A lone tryptophan sits among the helices of this site on a DUF305 domain-containing protein from Pseudonocardiaceae, and a loop bearing two histidines completes the surface. Our binder is a nanobody. All the structures and binding effects we discuss are computed, and none has been measured.

The target sequence: MRTFPATPGRFRALWGATLLLLVACSSPSSPEPVTSSPFNTTDTAWIQLMIPMNEQLLPALDLAPPALATFTADLRTSHEQELVALKGLRTRADLPDANVHAGHQMPGLVSDADLAGLRLDPSGLPAKLREHLEQSALLARGEQDSGADQETRELAESITSKRAAQLARLGATGSG

The starting nanobody: EVQLVESGGGLVQAGGSLRLSCVASGITIEGGLYAWYRQPPGNERDWVATIWVSLTFYADSVKGRFTVSRDNAKNTLYLQMNSLEPEDTATYYCWDGVRNIWGQGTLVTVSS

Predicted complex (target, then binder):
Amino acid sequence: MRTFPATPGRFRALWGATLLLLVACSSPSSPEPVTSSPFNTTDTAWIQLMIPMNEQLLPALDLAPPALATFTADLRTSHEQELVALKGLRTRADLPDANVHAGHQMPGLVSDADLAGLRLDPSGLPAKLREHLEQSALLARGEQDSGADQETRELAESITSKRAAQLARLGATGSG
Amino acid sequence: EVQLVESGGGLVQAGGSLRLSCVASGITIEGGLYAWYRQPPGNERDWVATIWVSLTFYADSVKGRFTVSRDNAKNTLYLQMNSLEPEDTATYYCWDGVRNIWGQGTLVTVSS
């Protein structure tokens, strides 16, 4: 005959069962089994485009005449800081580090042909800088309007503000 | 599996018009970056137009004649080509700029 000390164990078991029910009630809610990225396609396209936009500009800044030297040095610093942030977003978005825009042509994306032309005649640099600054500002506005990731949209907002200041400064420098 | 399928190519006389379609499957095109490229016979592939969200960009050679657009409900990209010239003769490709995926191309021949 299997007899447990039912009376003390039953009270402790009921008290322990109450604690077990509280522990069971404290079980974490299971997250949904499939989670989508916090990034939408607008974010990922923007990140992958802005990296080469900034990177491909940098060699052109080395071609600046003395009149633009301070402006282009400051642009380099600003664009390199943006690249650190953009590449951090690329990593967080789990995006490849390959330039999927190699050979892509669009306004503001400085090509090898553009660089070759500027080496022959650097007087074209202010126009190329203006085009880049205007187009990258426009792209940053597109990200602000349609992006999903908050950190990405905040960077785009910062870039929009910086481009406005940079364009104003370029206009003052070139209006001689 | 993501696929882009171009259609609408053909033979057209100079001054004519043609509309190319690029149907995407396996993805939703909304918000993505897409472009049209063309490869003239015996030449390298050239950029034609890009669309991203509400923004469109065009090569100088087609500006004012070509229009890129998107129909999200049909998951389809379009290239409307007007005032076609013999120099527009090429195989036209649709490109997904996020995934680096190309369509198979559609041939456009513009006769003089």

Numbering runs sequentially along each chain, without an antibody scheme. At the start, binder W52 lies against that tryptophan, target W46, while binder L33, Y37, W47 and W95 meet the target loop from H101 to P107. Each step modifies the reference, the best design so far, and is judged against it.

## A charge reversal

What does E30K do in CDR1? Predicted affinity falls. Both side chains only graze target T41, so local contacts offer little explanation. Elsewhere, the hydrogen bond to target H104 passes from binder Y37 to N100, one of several shifts along the loop.

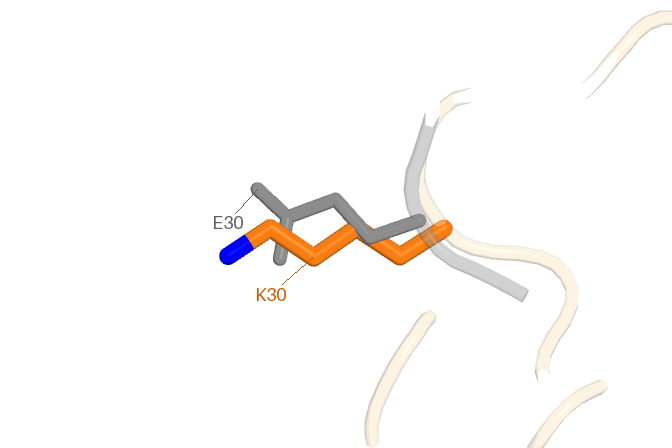
E30K is shown with the old side chain gray and the new one orange; target residues, blue in close-ups, are too distant to appear here. Each close-up shows one of several predicted models, with close polar atoms joined by dashes; the text counts only contacts that most of the models share.

## A hydroxyl and an acid

Suppose we pair F57Y in CDR2 with G97D in CDR3? Computed binding goes down sharply, and no reliable pose emerges. F57 rests on target M106 and L139, where a hydroxyl may be unwelcome, but either substitution could be responsible.

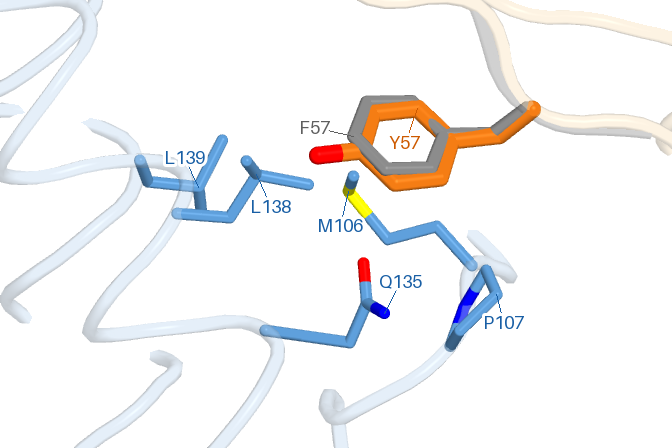
F57Y is laid onto the reference pose beside target M106, P107, Q135, L138 and L139.

## Leucine at 52

How does W52L fare in CDR2? The variant is predicted to bind far more weakly. Tryptophan spans target T42, A45, W46, L139, G142 and E143, whereas leucine just brushes A45 and L139. Being hydrophobic is apparently not enough without the breadth to cover these helices.

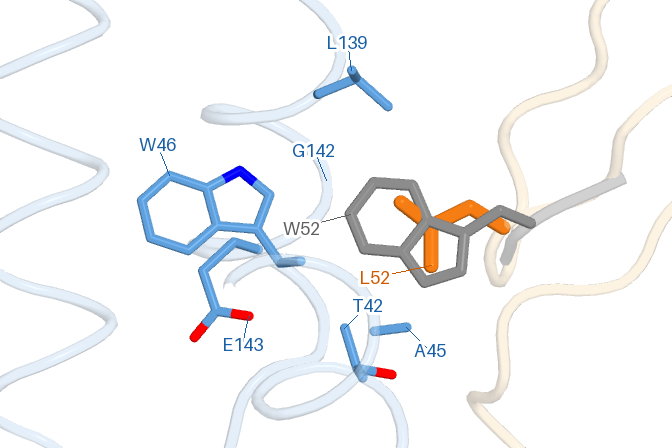
W52L appears with target T42, A45, W46, L139, G142 and E143.

## Proline and alanine

What about L33P in CDR1 with V98A in CDR3? Predicted affinity falls steeply. In the reference, L33 meets target H101 and V98 meets target A45; the variant cannot be placed with confidence. Proline restricts the backbone and alanine shortens the side chain, and either may matter.

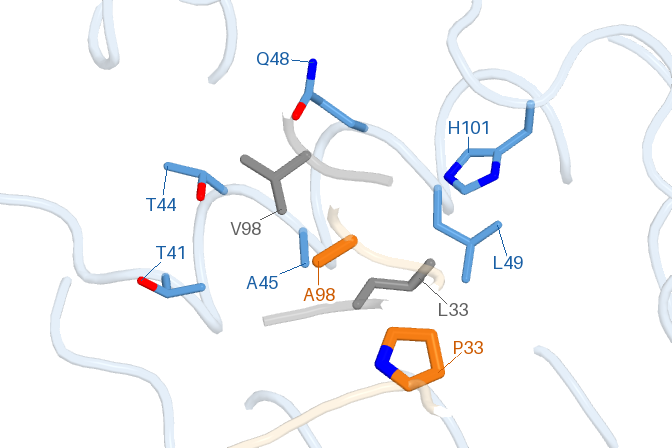
L33P and V98A are drawn with target residues including A45, L49 and H101.

## Glycine at 33

And if L33G is the only substitution? Computed binding goes down a long way, leaving the pose uncertain. Now the loss belongs to position 33 alone. Glycine removes the side chain that leans on target H101, and it may also loosen CDR1.

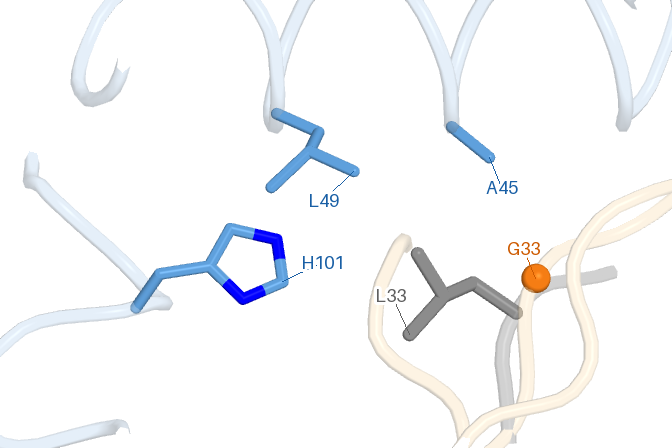
L33G is shown near target A45, L49 and H101.

## Alanine and histidine

Where does L33A with V98H take us? This pair is predicted to bind much more weakly. With no trustworthy pose, we cannot follow the contacts at target H101 and A45. Losing leucine is a plausible cause, given L33G, though the bulkier histidine may contribute.

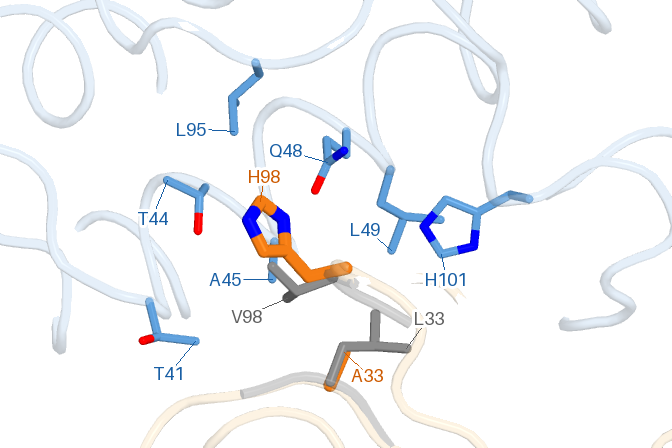
L33A and V98H are laid onto the reference pose near target A45, Q48 and H101.

## Lysine and tyrosine

What happens when CDR2 takes both W52K and F57Y? Predicted affinity falls heavily, and the modelled complex is unreliable. Both original rings lie against target L139. Lysine replaces one with a flexible, charged chain, probably a poor match for this surface, but its effect is not isolated.

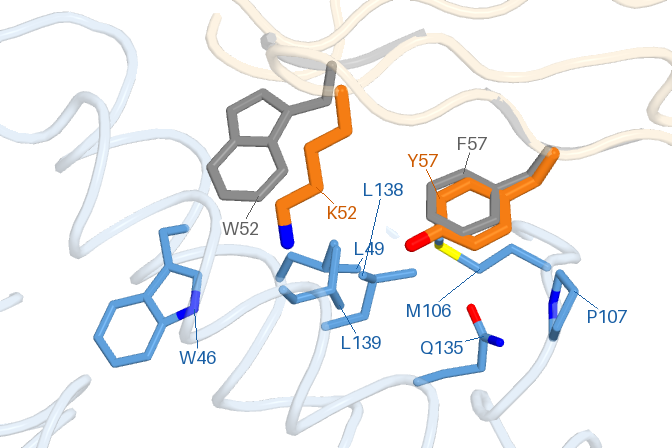
W52K and F57Y are laid onto the reference pose near target W46, M106 and L139.

## Tyrosine and asparagine

How about G31Y in CDR1 together with W52N? Computed binding goes down markedly, with no dependable pose. In the reference, the G31 backbone hydrogen-bonds to target T42, which W52 also touches. Tyrosine could crowd that spot, or small, polar asparagine could leave the helices uncovered.

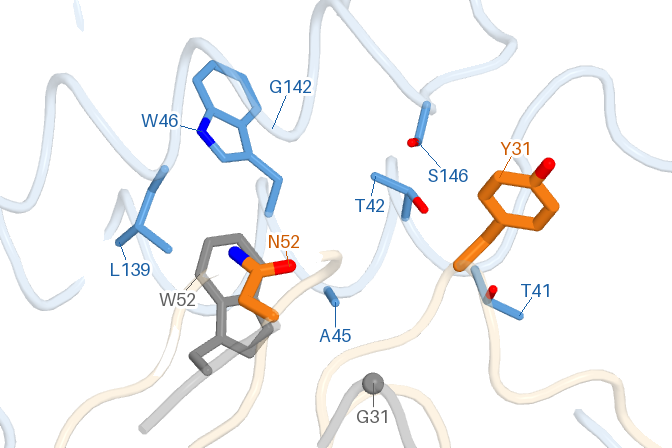
G31Y and W52N appear with target residues including T42, W46 and L139.

## Valine and phenylalanine

What do you expect from I29V in CDR1 with W52F? Predicted affinity rises, and this becomes the reference. Phenylalanine keeps all of tryptophan's target partners except E143, suggesting that an aromatic face suits this patch. Binder G31 gains a backbone-to-backbone hydrogen bond with target T42, and binder T50 replaces Y37 in bonding to target H104. Neither residue at 29 makes steady contact, though valine could help indirectly.

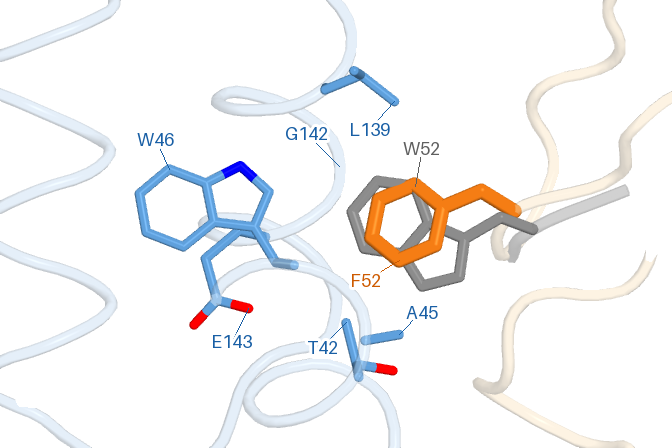
W52F is shown among target T42, A45, W46, L139, G142 and E143.

## A ring and an acid

What if CDR3 receives G97F and N100D? The design is predicted to bind more tightly, and both substitutions carry forward. Where glycine scarcely reaches the surface, F97 lies against target A45, Q48, L49, H101 and H104. D100 has less contact with target V100 than asparagine does. Binder Y37 and W47 gain hydrogen bonds to the target loop, while binder L33 and T50 lose contacts there. We cannot credit either substitution alone.

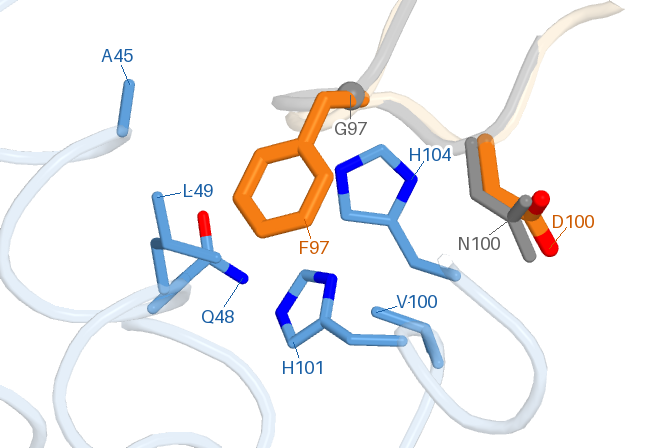
G97F and N100D are drawn with target A45, Q48, L49, V100, H101 and H104.

## Two asparagines

How does the reference respond to T50N in CDR2 and W95N in CDR3? Computed binding goes down. N50 picks up target M106, but N95 retains little of tryptophan's contact with target H104, and binder Y37 loses its hydrogen bond to that histidine. The missing ring may outweigh the new contact.

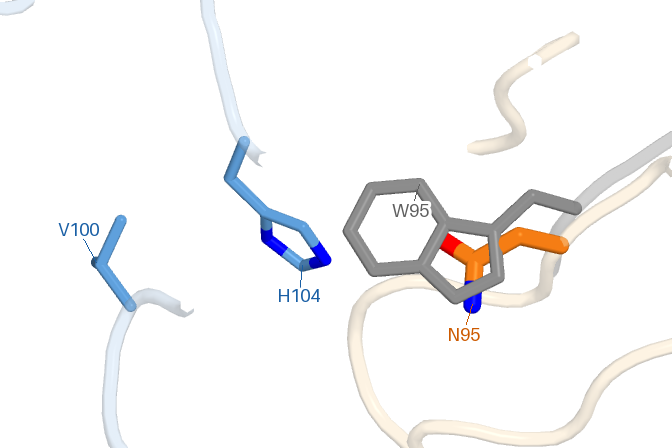
W95N appears beside target V100 and H104.

## Lysine at 32

What does G32K bring to CDR1? Predicted affinity falls sharply. Glycine only skims target T41, whereas lysine forms salt bridges with target E154 and E157, outside the original site and in a different pose. Attractive charge pairs need not make a better interface overall.

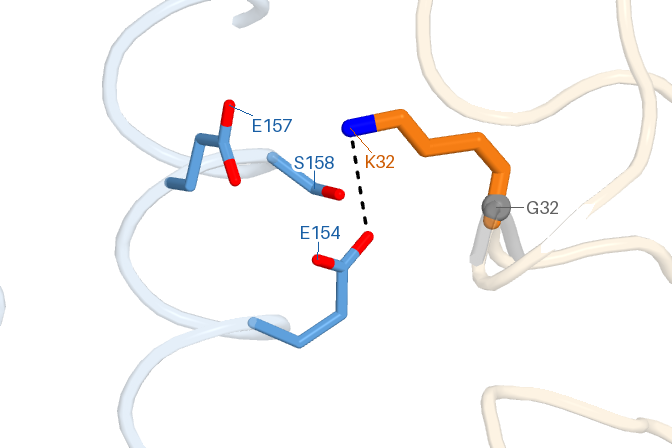
G32K is shown near target E154, E157 and S158, with the old binder laid onto the new pose.

## Serine at 97

Which way does F97S in CDR3 move us? Computed binding goes up, giving a new reference. Serine gives up the ring's broad packing and only brushes target A45, Q48, V100 and H101, and two hydrogen bonds to the target Q105 backbone disappear. In exchange, binder L33 regains target H101, binder T50 reaches target M106, and binder W95 reaches target V100. The neighbours may settle better, but the contacts do not clearly explain the gain.

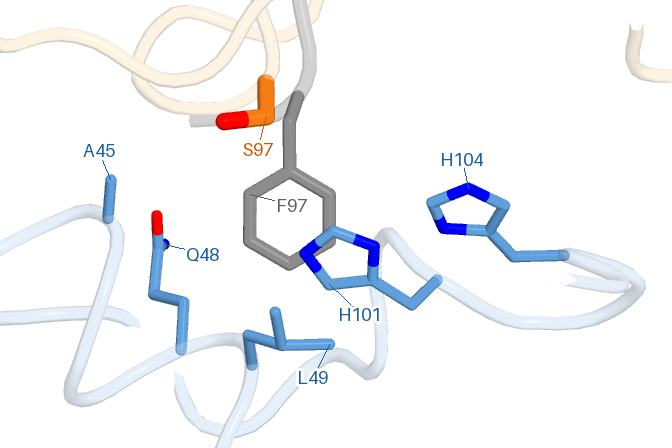
F97S is drawn with target A45, Q48, L49, H101 and H104.

## Glutamate and leucine

What follows from G31E with V98L? The variant is predicted to bind far more weakly. E31 adds contacts with target N40 and T41 and keeps a hydrogen bond to target T42, but loses the backbone-to-backbone one. L98 sits loosely where valine fits against target T41, T44 and A45. Either larger side chain may spoil the close approach to this helix.

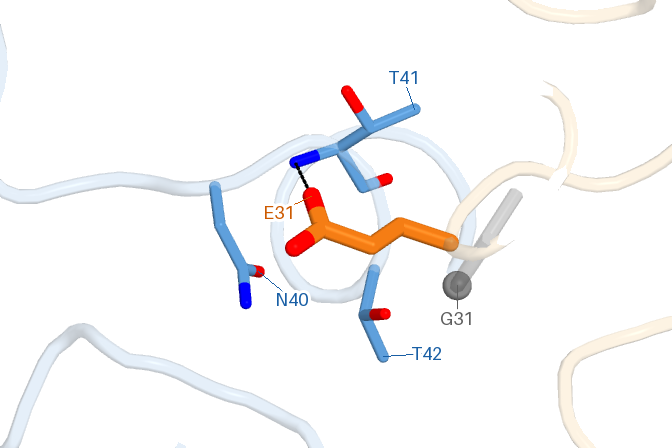
G31E appears with target N40, T41 and T42.

## Arginine and threonine

And G32R in CDR1 with R99T in CDR3? Predicted affinity falls a long way. R32 presses on target T41, T99 loses arginine's faint contact there, and binder G31 loses its backbone-to-backbone bond with target T42. Together with G32K, this suggests that long, positive side chains suit position 32 poorly.

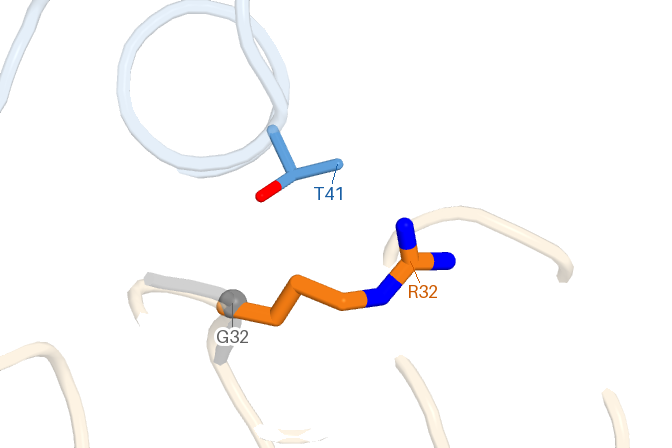
G32R is shown beside target T41, with the old binder laid onto the new pose.

## Lysine and glutamine

What comes of F57K with W95Q? Computed binding goes down steeply, and no convincing pose is found. In the reference, F57 covers target M106, Q135 and L139, while W95 covers target V100 and H101. Flexible polar chains probably cannot replace that packing, though we cannot separate their effects.

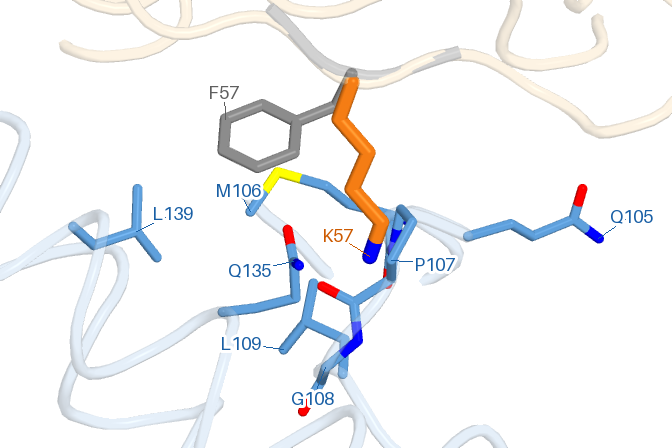
F57K is laid onto the reference pose near target M106, Q135 and L139.

## What this target wants

The best design carries I29V, W52F, G97S and N100D. It is predicted to bind far more tightly than the start, with a confidently modelled interface.

Its sequence: EVQLVESGGGLVQAGGSLRLSCVASGITVEGGLYAWYRQPPGNERDWVATIFVSLTFYADSVKGRFTVSRDNAKNTLYLQMNSLEPEDTATYYCWDSVRDIWGQGTLVTVSS

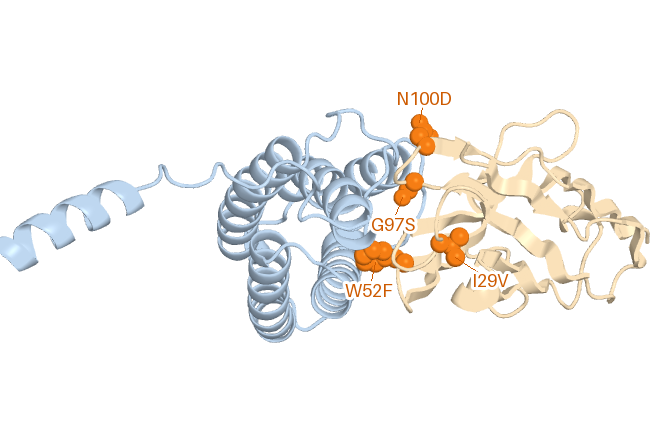
The final complex shows the target in pale blue and the binder in pale orange, with side chains that differ from the start as orange spheres.

Against the target's helices, the predictions favor an aromatic ring at binder position 52, with phenylalanine covering target T42, A45, W46, L139 and G142. Binder V53, L55 and F57 extend this hydrophobic face. They also favor keeping glycine at 31 and 32, where the G31 backbone bonds to target T42, and a compact valine at 98.

Along the target's histidine loop, they favor keeping binder L33 and W95, with W47 and T50 adding packing. At binder position 97, serine is preferred to phenylalanine despite touching less. Binder V29 and D100 belong to improved pairs, but their separate value is unknown.

The clearest things to avoid in the binder are leucine at 52, glycine at 33, and lysine at 30 or 32. Polar replacements for the rings at 52, 57 and 95 also look unfavorable, although that evidence comes only from paired substitutions.